# Editing a minibinder against a Virgibacillus glutaredoxin family protein

The target was a glutaredoxin family protein from Virgibacillus.

Target sequence: MNYSITICSSDSCRFCIKLKKWLDESGISYINKDVNDKDVLEEFNNYNVNAIPFTIIFDENSRKEEKITGFNPEKIMNILENLI

Starting binder sequence: NRRNIQNIKILKLIILRKAKSKKLKKEVKRFIKDFERKKKSGKLTEKIVEKLLKKALRIKKRLSQ

In silico complex, binder last:
Amino acid sequence: MNYSITICSSDSCRFCIKLKKWLDESGISYINKDVNDKDVLEEFNNYNVNAIPFTIIFDENSRKEEKITGFNPEKIMNILENLI
Amino acid sequence: NRRNIQNIKILKLIILRKAKSKKLKKEVKRFIKDFERKKKSGKLTEKIVEKLLKKALRIKKRLSQ
């Protein structure tokens, strides 16, 4: 059961704050990437997504990525259920 | 050991959300109480964590029935 969770976000984004609070309260560990960082923004733009929060769940076994746009804890949980 | 503890935390959320019968809900609550008690008392040895992880996975498999 090897996976990682990355959130592309900004500290000024209301839904980003809400998502990270939900992850924290749920005990779900994640990597935060701040889109105000130039290298992060470049990486984020390469996904062809125009909104934050943007969640990437990477399955280390299959090397596949699942992508979630916006505040969507239900989709995050459904993806994690299939990985674990 | 930390990866396994994180997986137990996520499994806890999954089984708590999805348990529908009264019997399964009681089993999930007992599991959660046992995990939290052992975590608080510092008794999460590698062997205990492995047993807890296996139990959580067994409960999860029953959710698909």

All structures were computed rather than measured, so every effect on binding is a prediction.

## Step 1

Editing the binder with R17A and L53R was predicted to impair binding. R17, in helix 1, had rested against target M77, and L53, in helix 3, against target M1. The variant could not be placed reliably, perhaps because shortening one side chain and charging the other removed hydrophobic support. The starting design remained the running best.

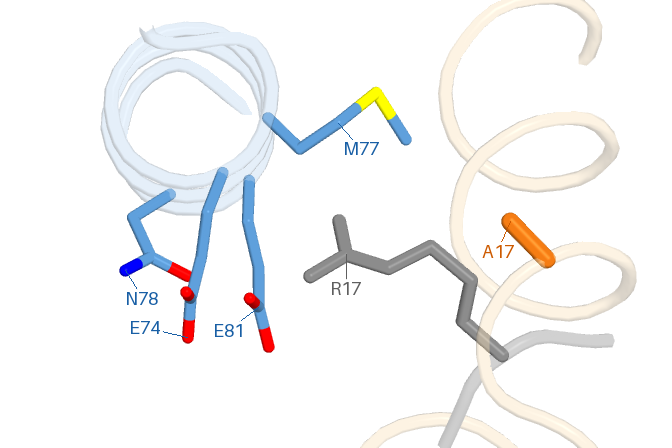
R17A near target M77 and E81, with the old side chain gray, the new one orange and target residues blue. Each close-up shows one of several predicted models, with close polar atoms joined by dashes; the text follows the consensus of the predictions, so the two can differ.

## Step 2

L13R, K18H and L57Q together gave a poorer predicted binder and were dropped. The leucines had covered target S26, I28, M77 and M1, while K18 had formed a salt bridge with target E81. No dependable complex emerged. Polar replacements suit such largely nonpolar surfaces poorly, and histidine is usually uncharged, so any of these edits could have contributed.

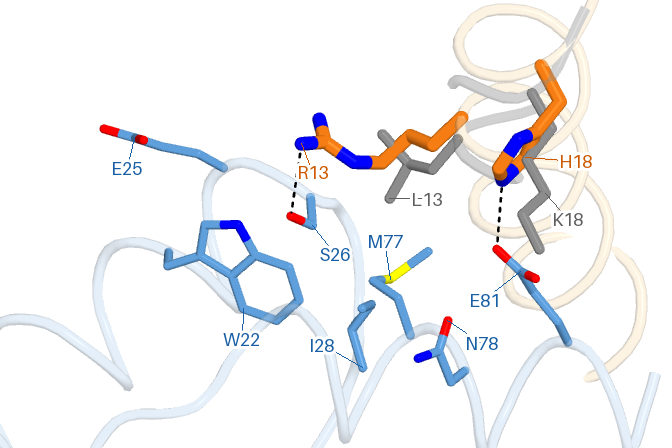
L13R and K18H near target I28, M77 and E81.

## Step 3

The combination of R3L, L13Y, R17H and L53Y was predicted to be deleterious, leaving the starting design in place. R3 had hydrogen bonded to the backbone of target Y3, which a leucine side chain cannot do. The three new rings might also have fitted badly around target M77 and M1, but the binding position was too uncertain to tell.

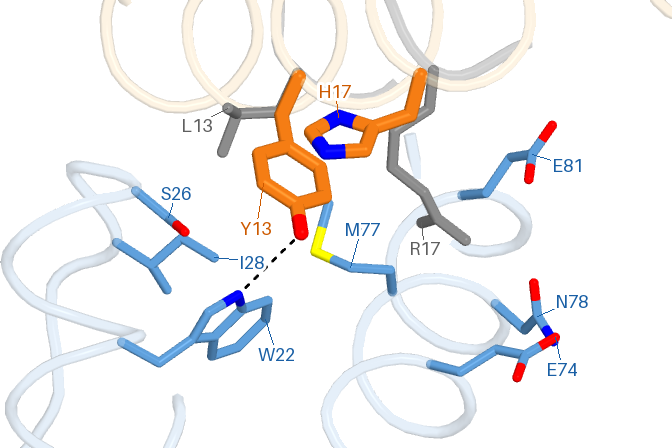
L13Y and R17H near target S26, I28 and M77.

## Step 4

With R3Q and L13I, the modelled interface improved, and this variant became the running best. Q3 hydrogen bonded to target Y3, while I13 kept only target M77 among the leucine's partners. Nearby, binder Q6 gained a hydrogen bond to the backbone of target S29, and binder N7 and K9 reached target I84 and G27, respectively. Helix 1 may have settled more closely, although neither edit could be credited alone.

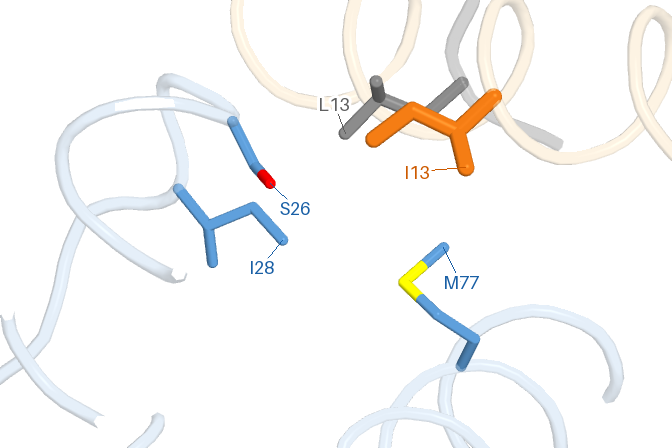
L13I beside target S26, I28 and M77.

## Step 5

Q3E and R17M made the modelled interaction weaker and were not kept. E3 hydrogen bonded to the backbone of target M1 instead of to Y3. M17 lay against target E74 and M77 but could not maintain arginine's salt bridge with E74. Binder Q6 also left target S29. New polar contacts with target G27, N78 and E81 apparently did not compensate.

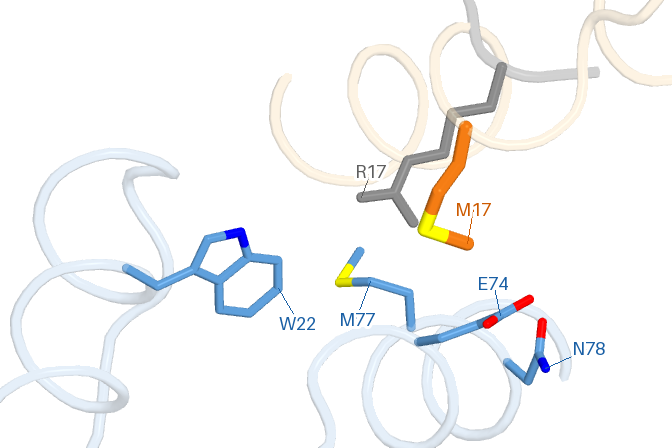
R17M near target E74 and M77.

## Step 6

Q3N, Q6A, L11F and I13V were predicted to be strongly deleterious and were discarded. They altered the binder's hydrogen bonding to target Y3 and S29 and its packing against target I84 and M77. Alanine could not reproduce the side-chain hydrogen bonds of Q6, but without a trustworthy complex the cause remained unresolved.

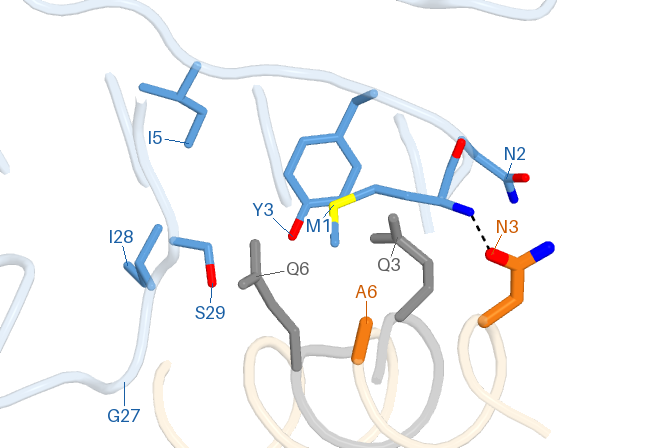
Q6A and Q3N near target Y3, I28 and S29.

## Step 7

Introducing Q6H, L11A and K60Y produced a much poorer predicted binder, so the running best stood. Q6 had engaged target I28 and S29, L11 had covered target I84, and K60 had hydrogen bonded to the backbone of target E81. The new arrangement was uncertain; replacing flexible polar chains with rings while trimming a hydrophobic contact may have undermined the fit.

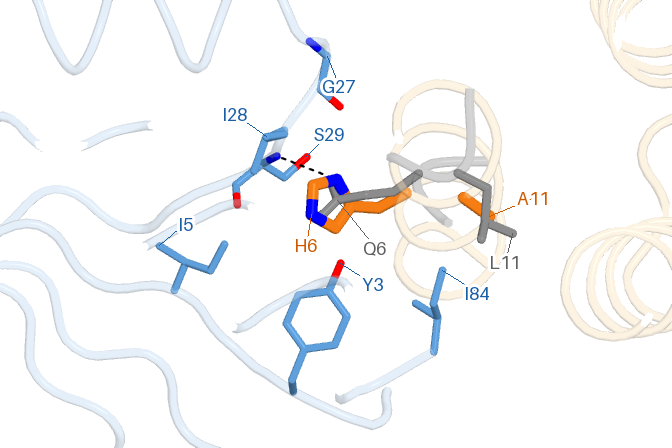
Q6H and L11A near target S29 and I84.

## Step 8

Q3H and L11P were predicted to impair binding severely and were set aside. The original residues had contacted target Y3 and I84, and the variant found no convincing placement. Proline lacks a backbone amide hydrogen and tends to distort helices, so it plausibly disturbed the main binding helix, though its effect was not separated from that of Q3H.

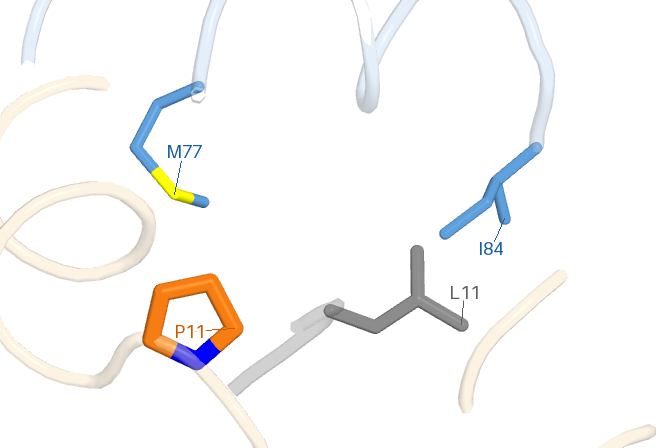
L11P near target M77 and I84, with the variant laid onto the earlier design's pose.

## Step 9

After I14V, K33R and K39E, the modelled interaction got stronger, and all three edits were carried forward. The smaller V14 still touched target E81, while the other sites, in helix 2, made no lasting target contact. Binder I10 reached target M77 and binder Q6 hydrogen bonded to target Y3, although binder R17 lost its salt bridge. A subtle reseating of helix 1 could explain the gain.

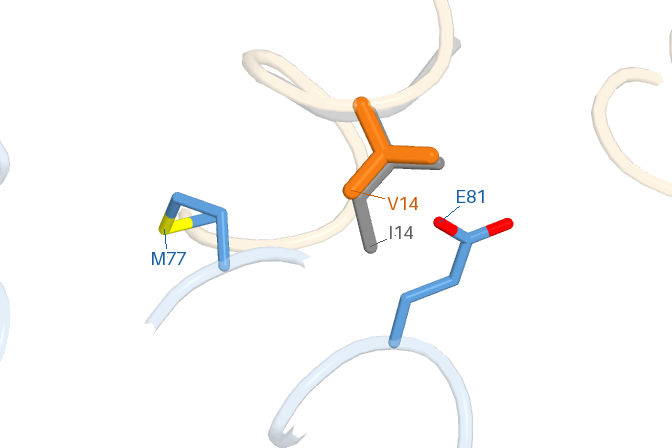
I14V beside target M77 and E81.

## Step 10

The modelled interface deteriorated with Q6V and I10V, and the pair was rejected. V6 only grazed the target, giving up glutamine's hydrogen bonds to target Y3 and S29. V10 retained target I28, L80 and I84 but lost M77. Shortening both residues, which sat a helical turn apart, may have loosened the fit in this background.

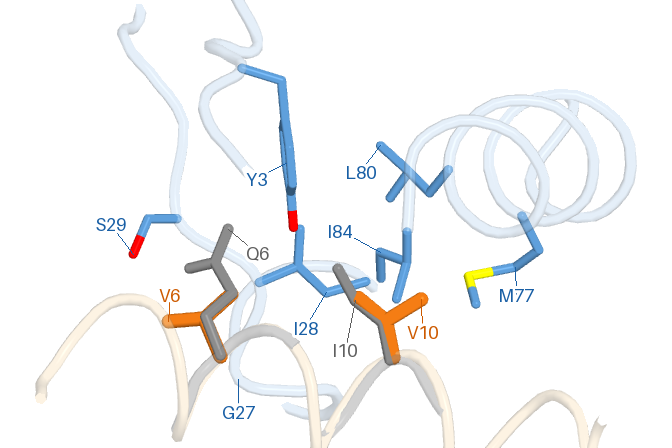
I10V and Q6V near target Y3, S29, M77 and L80.

## Step 11

K9H, I10V and K61R yielded a better predicted binder and a new running best. H9 preserved lysine's contact with target G27 and added a hydrogen bond to the backbone of target S26, a plausible source of the gain. V10 again lost target M77, showing that this loss could be tolerated. R61 made no persistent contact, and binder Q6 traded some hydrogen bonding for packing against target Y3 and S29.

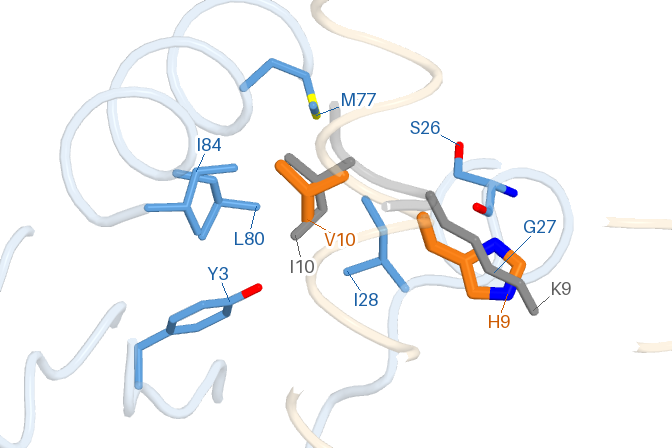
I10V and K9H near target S26, G27, I28 and L80.

## Step 12

Q6V, K23A, I48V and A56G were predicted to be beneficial and were retained. V6 again merely brushed the target, surrendering packing against Y3, I28 and S29 and a backbone hydrogen bond. The other edits, in helices 2 and 3, had no stable target partners. Binder K18 gained packing against target E81, but hydrogen bonds to target M1 and S26 disappeared. These contacts did not explain the improvement.

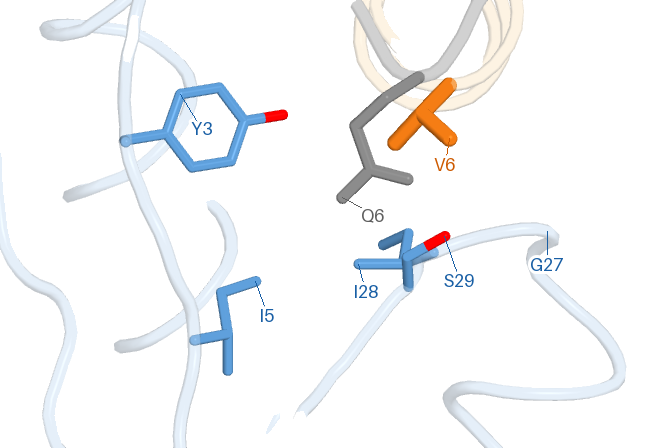
Q6V near target Y3, I28 and S29.

## Step 13

The modelled interaction became far weaker with I13L, V14I and R17E, which were abandoned. The first two restored starting residues facing target M77 and E81. The last replaced an arginine that by then had a salt bridge with target E74 again and a hydrogen bond to target N78. No reliable complex formed in the prediction; glutamate might have been repelled by this acidic patch.

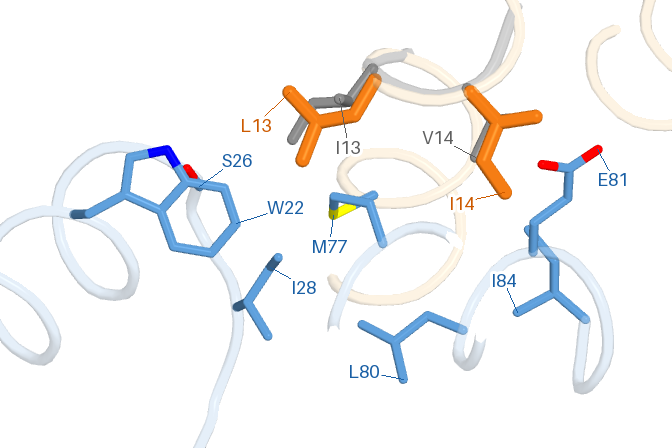
I13L and V14I near target M77 and E81, with the variant laid onto the earlier design's pose.

## Step 14

V6M, L16K and V28A were predicted to improve binding, giving the next running best. Where valine had hardly reached the target, the long, flexible M6 lay against target Y3, I5, I28 and S29. Binder K16 and A28 made no sustained target contact. Binder K60 gained target I84, while binder R17 lost its hydrogen bond to target N78. Methionine's fuller coverage was an attractive explanation, but it was not tested alone.

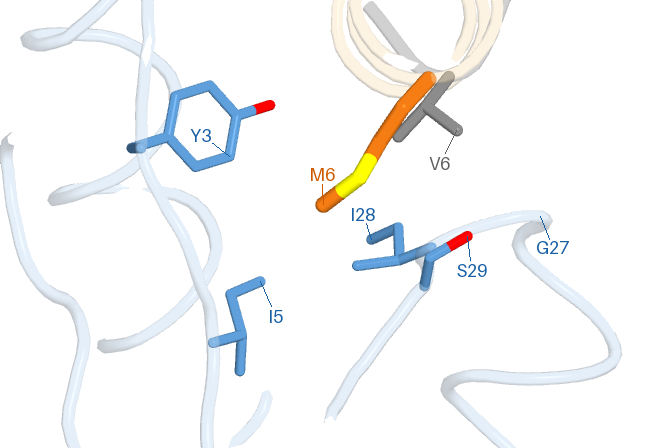
V6M beside target Y3, I5, I28 and S29.

## Step 15

M6V, E46P and K55E were predicted to be neutral, so the running best was unchanged. Valine gave up methionine's packing, and the two helix 3 edits had no steady target partners. Binder Q3 gained a hydrogen bond to target Y3 as binder L57 lost target M1. Methionine therefore seemed dispensable, unless the accompanying edits offset its loss.

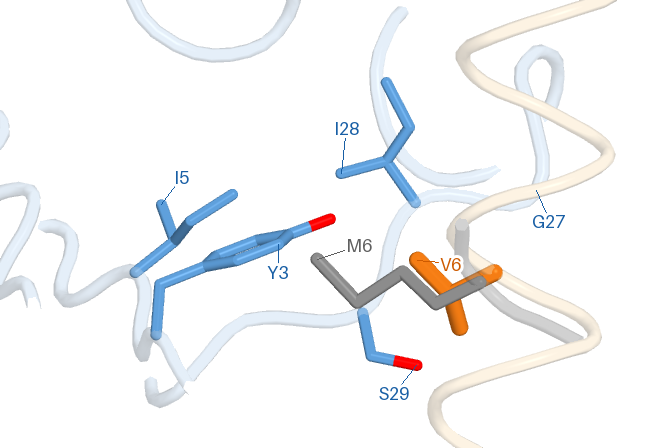
M6V near target Y3, I5, I28 and S29.

## Step 16

H9L, I13V and R17F led to a far poorer predicted binder and were not adopted. Leucine could not supply the hydrogen bond from H9 to the backbone of target S26, and valine shortened a side chain resting on target S26 and M77. R17 had only skimmed target M77. These changes may have destabilized that end of the interface, but the variant's position was unresolved.

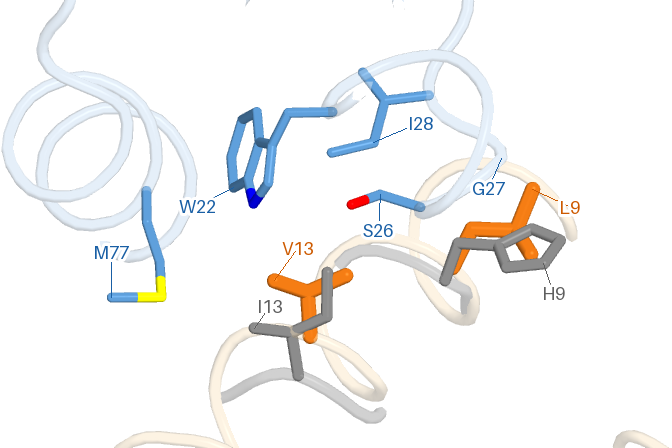
I13V and H9L near target S26, G27 and M77.

## Step 17

With Q3N and V14Y, the modelled interface deteriorated sharply, and neither edit was kept. N3 hydrogen bonded to target N2, where glutamine had made only glancing contact. Y14 still touched target E81, but binder K18 and K60 lost their packing against it, and the K18 salt bridge broke. The bulky ring probably crowded the lysines away from their shared partner.

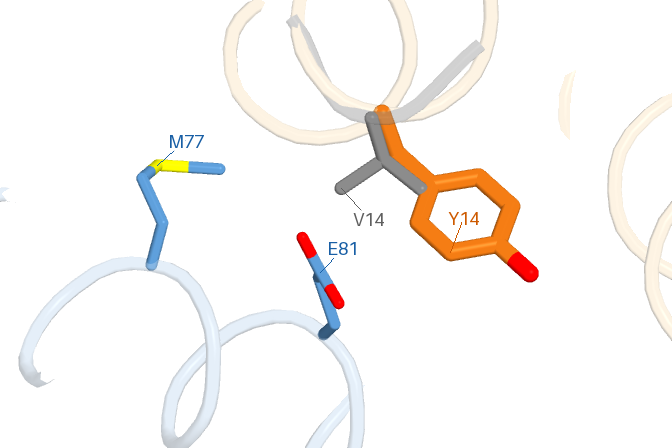
V14Y beside target M77 and E81.

## Step 18

Q3M, L11R and L57I were predicted to be highly deleterious and were discarded. Q3 had contributed little contact, whereas L11 and L57 had covered target I84 and M1. The complex could not be modelled with confidence. Placing a charge beside nonpolar I84 was one possible cause, and altered branching beside M1 was another.

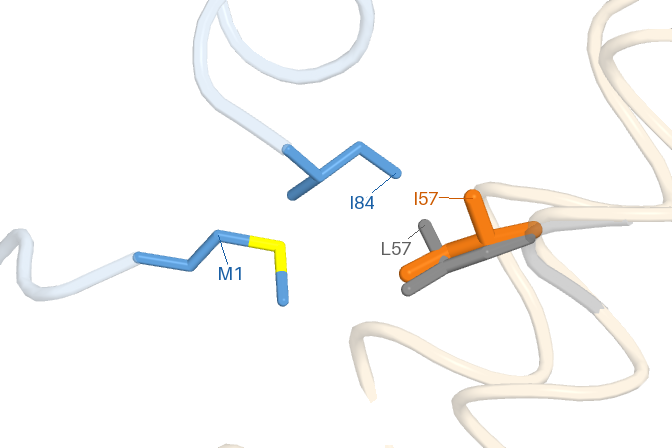
L57I near target M1 and I84, with the variant laid onto the earlier design's pose.

## The resulting design

The overall best came from step 14 and accumulated the edits of steps 4, 9, 11, 12 and 14. It was a far better predicted binder than the starting design, with a confidently modelled interface.

Final binder sequence: NRQNIMNIHVLKIVIKRKAKSKALKKEAKRFIRDFERKEKSGKLTEKVVEKLLKKGLRIKRRLSQ

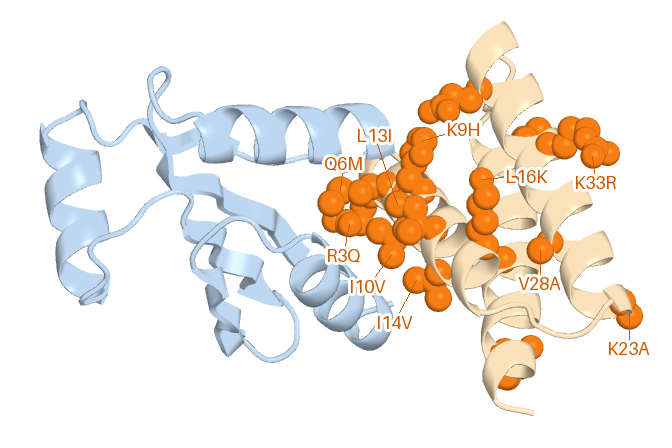
The final complex, with the target pale blue, the binder pale orange and side chains that differ from the start as orange spheres.

## What this target wants from a binder

The predictions favored a helix presenting modest aliphatic side chains: binder V10 against target M77, L80 and I84, L11 against I84, I13 against S26 and M77, and V14 against E81. Around these, they favored polar residues with defined partners, namely binder N7 for target Y3, H9 for the backbone of target S26, and K18 for a salt bridge with target E81. From helix 3, binder L57 covered target M1, and K60 lay against target E81 and I84. Position 6 was more permissive: methionine covered target Y3, I5, I28 and S29, but a valine-bearing variant fared about as well.

The predictions argued against a bulky ring at binder position 14 and against replacing L11 or I13. Every variant that replaced R17 also fared worse, although its contacts varied and were marginal in the final design. Because edits always came in groups, these preferences remained inferences about individual positions.